Fitting a nanobody to a Sel1 repeat protein

How does a binder grip a surface that mixes negative charge with oily patches? This largely helical site on a Sel1 repeat-containing protein from Butyrivibrio sets glutamates and an aspartate among nonpolar side chains and lysines. A nanobody must cover the nonpolar parts while leaving the charges with either water or a polar partner.

The target: MDIQKKQKLLDLIDKAGKGSIEAAEEIAMAYFTGSLEGKKNLVKAKKWASYAAKHGSENAADILKKLS

The starting nanobody: QVQLVESGGGLVQPGGSLRLSCAASGFTGLLAFFHAMGWFRQAPGQGLEAVAAIKIILGDTYYADSVKGRFTISRDNSKNTLYLQMNSLRAEDTAVYYCAAGRRYYSSGGRRLVYWGQGTLVTVSS

The predicted pose of the binder on its target:
Amino acid sequence: MDIQKKQKLLDLIDKAGKGSIEAAEEIAMAYFTGSLEGKKNLVKAKKWASYAAKHGSENAADILKKLS
Amino acid sequence: QVQLVESGGGLVQPGGSLRLSCAASGFTGLLAFFHAMGWFRQAPGQGLEAVAAIKIILGDTYYADSVKGRFTISRDNSKNTLYLQMNSLRAEDTAVYYCAAGRRYYSSGGRRLVYWGQGTLVTVSS
């Protein structure tokens, strides 16, 4: 993962820790598609999607359905 | 900032085919910014009718009964473009076709926004 993508991930984690469900959804999507690490990380995708879906994210709920 | 721009409409004879395109732009968060996208149409003197829809992550599709077997909705993720392939066109398919895309904003109490294009006219005439 290059430095720009690592910085974006750190920024998203910071926003999610401050309560942004949109950021948590984006993190789940990035792990699900592999957009930040260059390959999928379904363990982390499921973890972040579980959190985001609990708080109402529709895309995160759909990720969980695909992973089930 | 989010923009949806339809294209591909025109005049076609009954039994003909058209492919509509909807180019989406003006958003960050790249993949699956929308939960769902779809096509709606409005015929002269009629209300708005849902034609087809697709859920972006699941890929589930929905079609109005009047278009099943004739129309196919699809998406090209690399081009951020939604398509509607319309085959075996009939006079009753004459309408302005609108692209729509939906997203929920959780920080606004879960408010759902639907973004609309300007429309593209399809005329099916013998």
């Amino acid at each position: 993962m290059d430095i720009q993508k690592k910085q974006k991930l750190l920024d998203l984690i910071d926003k999610a820790g401050k309560g942004s469900i949109e950021a948590a959804e984006e993190i789940a999507m990035a792990y699900f598609t592999g957009s930040l690490e260059g390959k999928k990380n379904l363990v982390k995708a499921k973890k972040w999607a579980s959190y985001a879906a609990k708080h109402g994210s529709e895309n995160a709920a759909d990720i969980l359905k695909k992973l089930s | 900032q989010v923009q949806l721009v339809e294209s591909g409409g025109g005049l076609v004879q009954p039994g003909g085919s058209l492919r509509l395109s909807c180019a989406a732009s003006g958003f960050t968060g790249l993949l699956a910014f929308f939960h769902a996208m779809g096509w709606f149409r409005q015929a002269p003197g009629q209300g708005l009718e849902a034609v087809a829809a697709i859920k972006i992550i699941l890929g589930d599709t929905y079609y109005a009964d009047s278009v099943k077997g004739r129309f196919t909705i699809s998406r090209d993720n690399s081009k951020n473009t939604l398509y509607l392939q319309m085959n075996s066109l009939r006079a009753e398919d004459t309408a302005v076709y609108y692209c729509a895309a939906g997203r929920r904003y959780y920080s606004s109490g879960g408010r759902r926004l639907v973004y609309w294009g300007q429309g593209t006219l399809v005329t099916v005439s013998s």

All structures and binding changes here come from computer prediction, with nothing measured at the bench. Residues are numbered sequentially along each chain, without an antibody numbering scheme. Every swap falls in one of the nanobody's binding loops, CDR1 to CDR3, and each mutant is built from and compared with the incumbent, the best design so far.

1. Q: Nanobody L31 rests on target T33, L58 lies against target D62 and K65, and R103 forms a salt bridge with target E25. What does L31Q/L58Q/R103I do? A: It is predicted to be deleterious. Q31 hydrogen-bonds to target E26, T33 and S35, and Q58 to the backbone of target D62. However, the salt bridge disappears, as does the hydrogen bond from nanobody H35 to D62. The new bonds may not repay the combined losses.

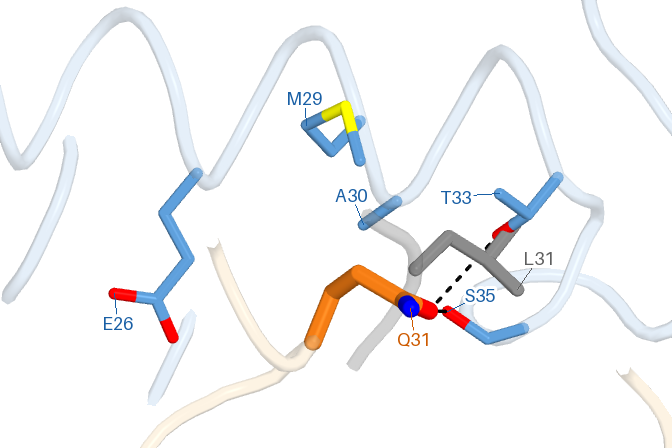
L31Q near target E26, M29, T33 and S35, with the old side chain gray, the new one orange and target residues blue. Only one of the repeated predictions is pictured each time, with dashes for its possible hydrogen bonds; the discussion ignores those that don't recur across predictions.

2. Q: Besides L58's contacts with target D62 and K65, the nanobody has a backbone hydrogen bond from S107 to target E22 and a salt bridge from R112 to target E58. How does L58D/S107H/R112H fare? A: The prediction is strongly deleterious, and no reliable binding arrangement emerges. Placing an acid beside D62 while removing a positive partner for E58 plausibly suits this acidic surface poorly.

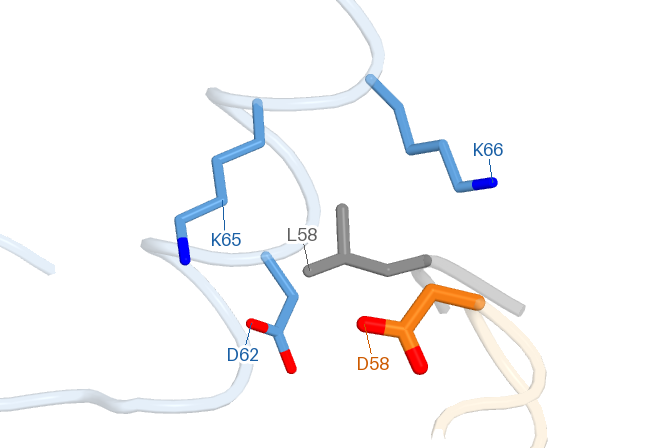
L58D beside target D62, K65 and K66.

3. Q: Y105 in CDR3 only grazes target E22. What happens when Y105F removes its hydroxyl? A: This swap is predicted to be strongly deleterious, leaving the nanobody's placement uncertain. The faint original contact does not explain so large an effect.

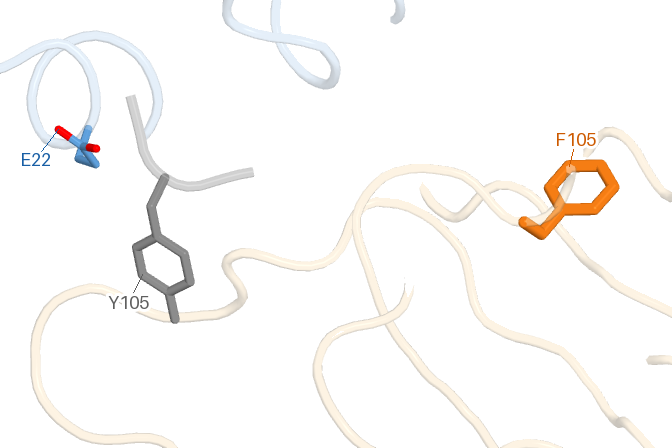
Y105F overlaid on the incumbent's pose, near target E22.

4. Q: Nanobody F34 brushes target N59, L58 sits against target D62 and K65, and R111 has no lasting target contact. What about F34V/L58T/R111Y? A: The trio comes out as strongly deleterious in prediction. With no dependable model of the complex, this mutant alone cannot tell us which swap matters.

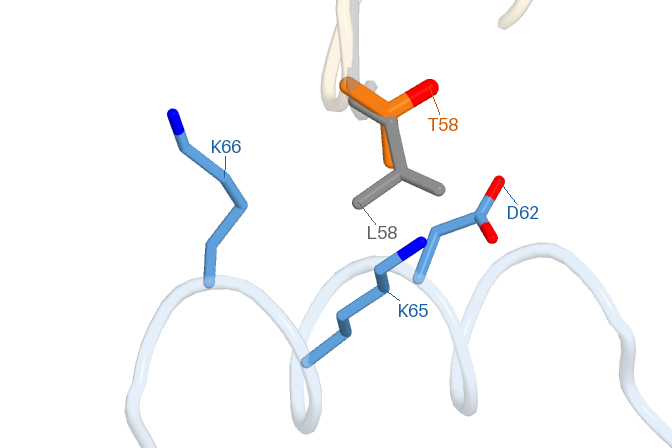
L58T with target D62, K65 and K66.

5. Q: Y106 in CDR3 nestles against target I21, E22, G56 and S57 and hydrogen-bonds to E22, E25 and E58. Nanobody L31 meets target T33, and R103 pairs with target E25. What follows from L31H/R103H/Y106R? A: A deleterious effect is predicted. H31 touches target M29, A30 and T33, H103 has no stable partner, and R106 makes only a salt bridge to target E58. Charge pairing probably cannot replace the tyrosine's combination of packing and hydrogen bonds, though the other swaps may contribute.

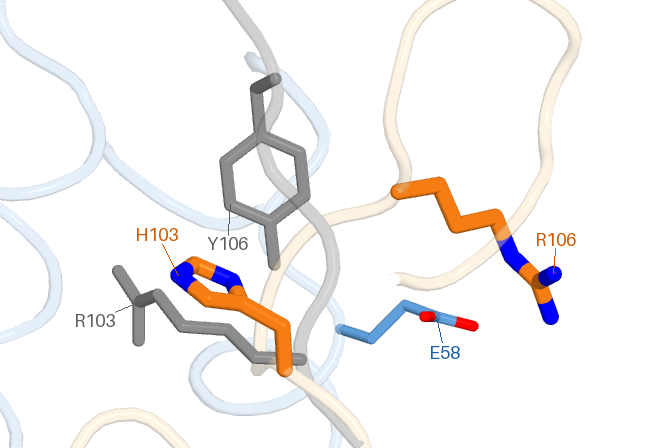
Y106R and R103H, shown with target E58.

6. Q: L31S/F34V/R103K shortens the nanobody residues that rest on target T33, skim N59 and pair with E25, respectively. Does it matter? A: It is predicted to be neutral, so the starting design stays. S31 hardly reaches target E26 and K103 loses the salt bridge, while V34 and nanobody I57 gain backbone hydrogen bonds to target N59 and K66. The bridge to E25 therefore seems dispensable, at least in this combination.

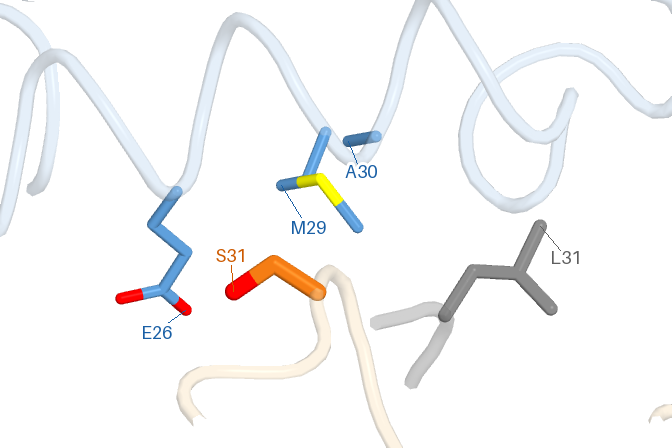
L31S near target E26, M29 and A30.

7. Q: K55 in CDR2 makes only glancing contact with target D62. What does K55Y bring? A: The swap is predicted to be deleterious. Y55 hydrogen-bonds to target E25 and N59 and lies against E25, E26 and M29, but the nanobody now docks differently. The ring may not fit the original arrangement, so its contacts cannot be read as simple additions.

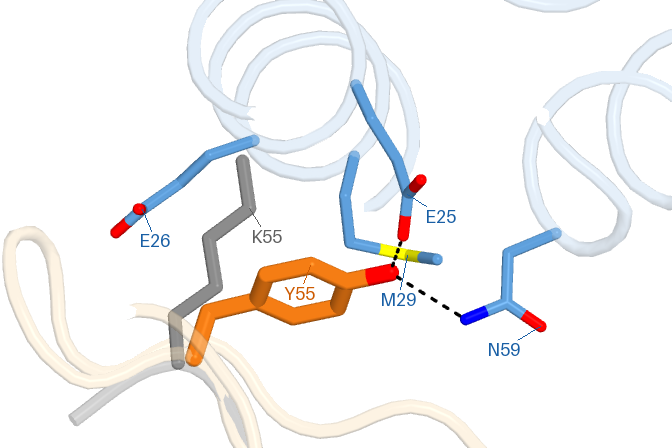
K55Y among target E25, E26, M29 and N59.

8. Q: Nanobody G29 grazes target E26, R103 pairs with target E25, and Y106 lies between target I21 and S57. How does G29S/R103K/Y106P do? A: It is predicted to be strongly deleterious, with no trustworthy docking. Proline lacks tyrosine's aromatic ring, hydroxyl and backbone NH, making it a plausible but unproven cause.

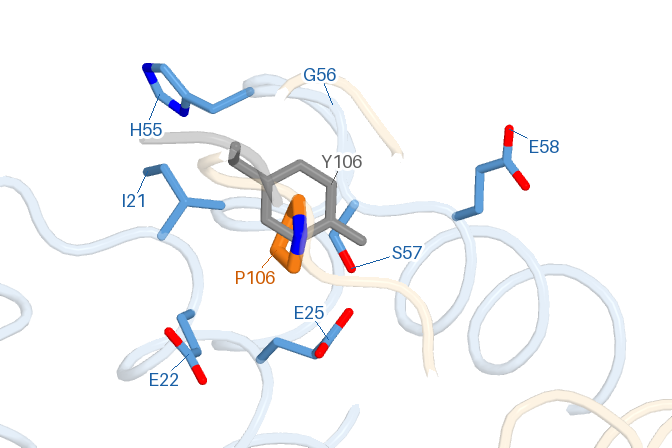
Y106P with target I21, E22, E25, G56, S57 and E58.

9. Q: F33 in CDR1 scarcely meets target N59. What is the effect of F33T? A: It is predicted to be beneficial, and this mutant becomes the incumbent. The nanobody's new T33 sits against target E26 and M29 and makes a backbone hydrogen bond to N59, while nanobody L30 and L31 gain contact with target A30. The smaller side chain apparently lets the loop settle more snugly.

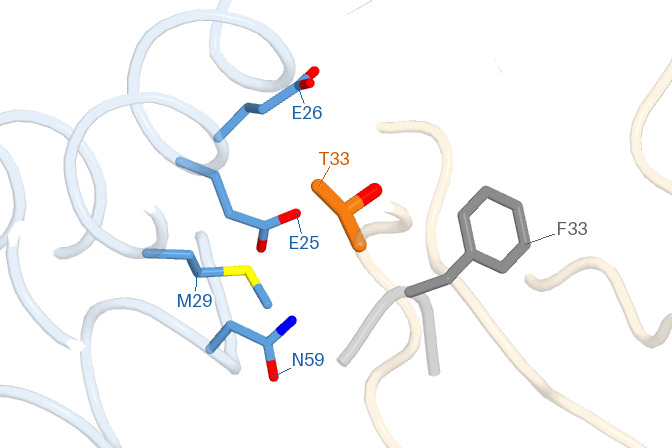
F33T beside target E25, E26, M29 and N59.

10. Q: In this incumbent, nanobody L30 tucks among target K5, K8, L12, A30 and L36, while nanobody F34 and S107 make backbone hydrogen bonds to target N59 and E22. What does L30D/F34S/S107Y do? A: The predicted effect is strongly deleterious. D30 and Y107 hold no steady contact, S34 only skims N59, and nanobody L31 lets go of target E26, M29 and A30. A likely contributor is the cost of burying aspartate where leucine fitted.

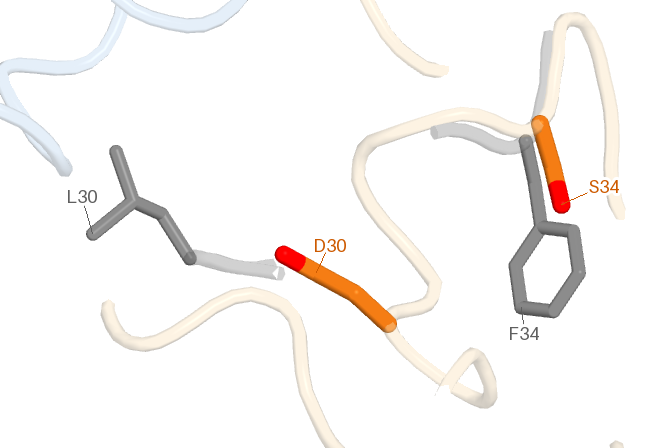
L30D and F34S, with no target residue close enough to draw.

11. Q: R111 in CDR3 has no persistent target contact. What does R111Y do alone? A: It is predicted to be strongly deleterious. Y111 finds no partner either, yet nanobody H35 loses its hydrogen bond to target D62, and R112 its salt bridge to target E58. The effect seems indirect, perhaps through loop shape or overall charge, and may also contribute to mutant 4.

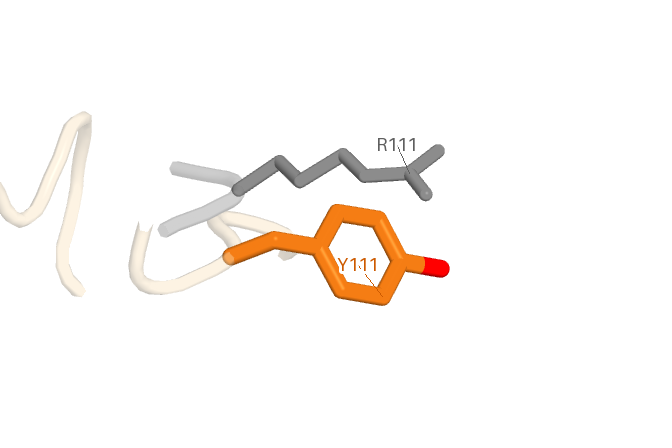
R111Y, with no target residue within drawing range.

12. Q: Nanobody I57 contacts target M29, F32, N59, D62 and I63. H35 touches target E58, N59 and D62, and Y105 leans on target E22. How does H35F/I57K/Y105V fare? A: Prediction marks it as strongly deleterious, without a convincing pose. Forcing lysine's charge into isoleucine's partly oily seat could be costly, but the swaps are not separated here.

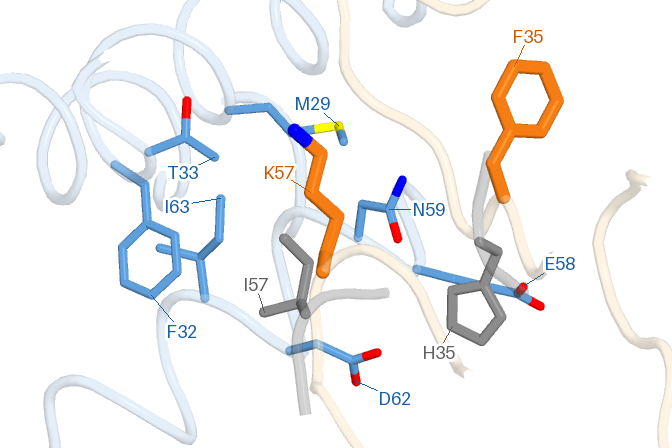
I57K and H35F overlaid on the incumbent's pose, near target M29, F32, E58, N59, D62 and I63.

13. Q: Nanobody F34 bonds through its backbone to target N59, L58 touches target D62, K65 and K66, and Y106 hydrogen-bonds to target E22, E25 and E58. What comes of F34I/L58I/Y106F? A: Together they are predicted to be strongly deleterious, and the complex is unresolved. Losing the tyrosine hydroxyl may matter, as may the altered shapes at the other positions.

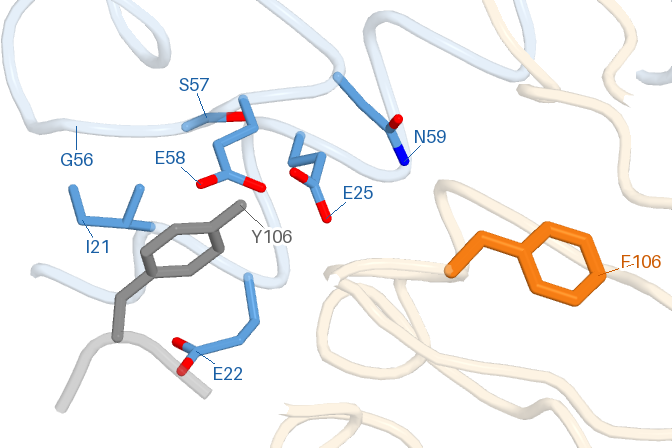
Y106F overlaid on the incumbent's pose, near target I21, E22, E25 and E58.

14. Q: Y106N puts a small amide in place of the ring lying on target I21, E22, G56 and S57. What is the result? A: Strongly deleterious, by prediction, with no reliable placement. Asparagine can hydrogen-bond, but probably lacks the reach and surface area to span this site.

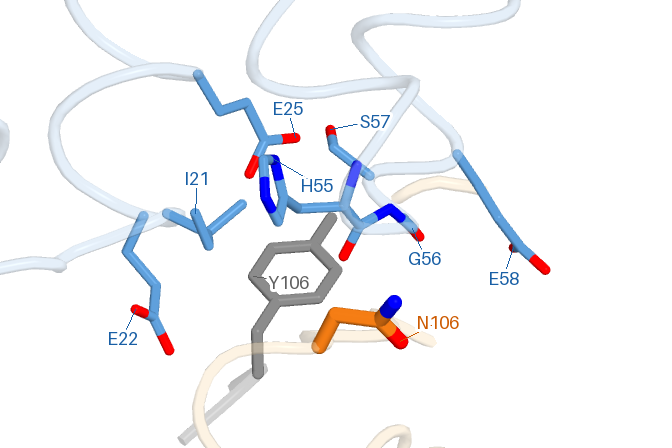
Y106N with target I21, E22, E25, G56, S57 and E58.

15. Q: Nanobody L58 lies against target D62, K65 and K66, R103 now just brushes target E22, and L113 has no steady partner. What does L58T/R103K/L113V do? A: The combination is predicted to be beneficial and joins F33T in the incumbent. T58 keeps only the D62 contact, K103 and V113 make no lasting ones, and nanobody H35 loosens from target E58, N59 and D62. These contacts do not explain the gain, and no single swap can claim it.

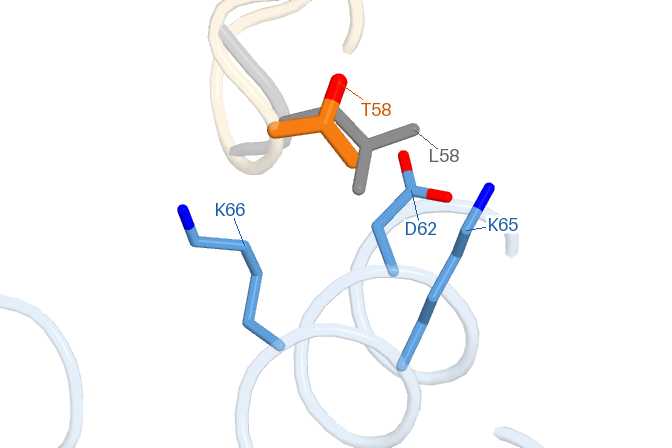
L58T alongside target D62, K65 and K66.

16. Q: Nanobody L31 rests on target E26, M29 and A30, H35 grazes target E58 and N59, and R111 stays out of regular contact. What about L31S/H35S/R111Y? A: This mutant is predicted to be strongly deleterious. S35 hydrogen-bonds to target E58, and nanobody K55 and D60 gain salt bridges to target E58 and K65. But S31 disengages, and nanobody L30 and T33 lose contacts. A loosened CDR1 may be responsible, along with R111Y, which is harmful alone in mutant 11.

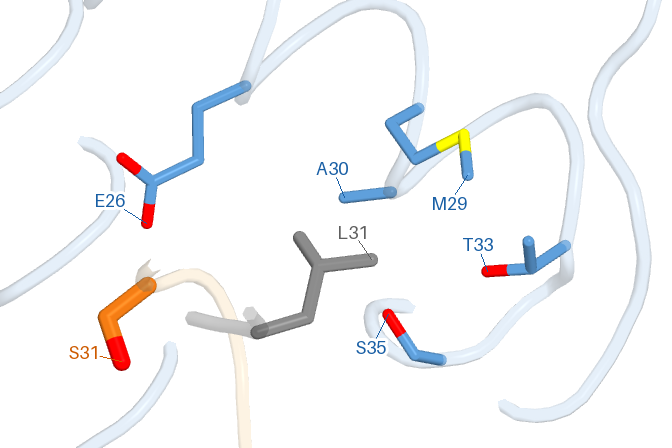
L31S near target E26, M29, A30, T33 and S35.

17. Q: I56 in CDR2 makes no sustained target contact. How does I56P fare? A: It is predicted to be deleterious. P56 has no partner either, so contacts offer no explanation. Proline might constrain the backbone next to nanobody I57.

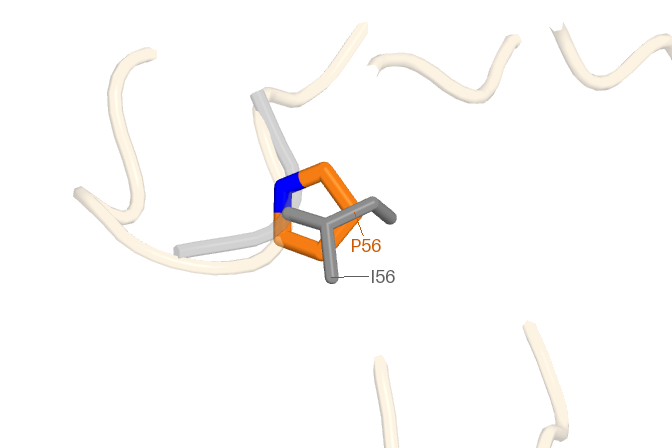
I56P, with no target residue near enough to show.

The best design overall is mutant 15, carrying F33T/L58T/R103K/L113V. Its predicted binding is far better than the starting nanobody's, and its interface is modelled with confidence.

The final nanobody: QVQLVESGGGLVQPGGSLRLSCAASGFTGLLATFHAMGWFRQAPGQGLEAVAAIKIITGDTYYADSVKGRFTISRDNSKNTLYLQMNSLRAEDTAVYYCAAGKRYYSSGGRRVVYWGQGTLVTVSS

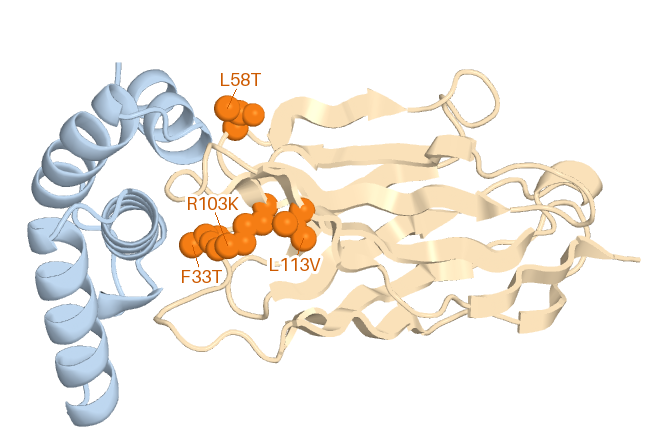
The final complex, with the target pale blue, the nanobody pale orange and side chains that differ from the start as orange spheres.

What does this target want? The predictions favor nonpolar anchors surrounded by hydrogen bonds. In CDR1, L30 fits among target L9, L12, A30 and L36, L31 covers target E26, M29 and A30, and a compact threonine at position 33 is preferred to phenylalanine. The loop's backbone bonds to target E26 and N59. In CDR2, I57 covers target M29, F32 and I63. In CDR3, position 106 appears to need tyrosine, with a ring for packing and a hydroxyl for bonding, while S107 hydrogen-bonds to target E22. Positive side chains complete the interface: nanobody K55 pairs with target D62, and nanobody R104 and R112 with target E58.

The predictions argue against shrinking nanobody Y106 or putting tyrosine at 55 and, less directly, against charging the anchors at 30 and 57. They also favor keeping nanobody I56, Y105 and R111, where the swaps tried are costly even though these residues touch the target little or not at all.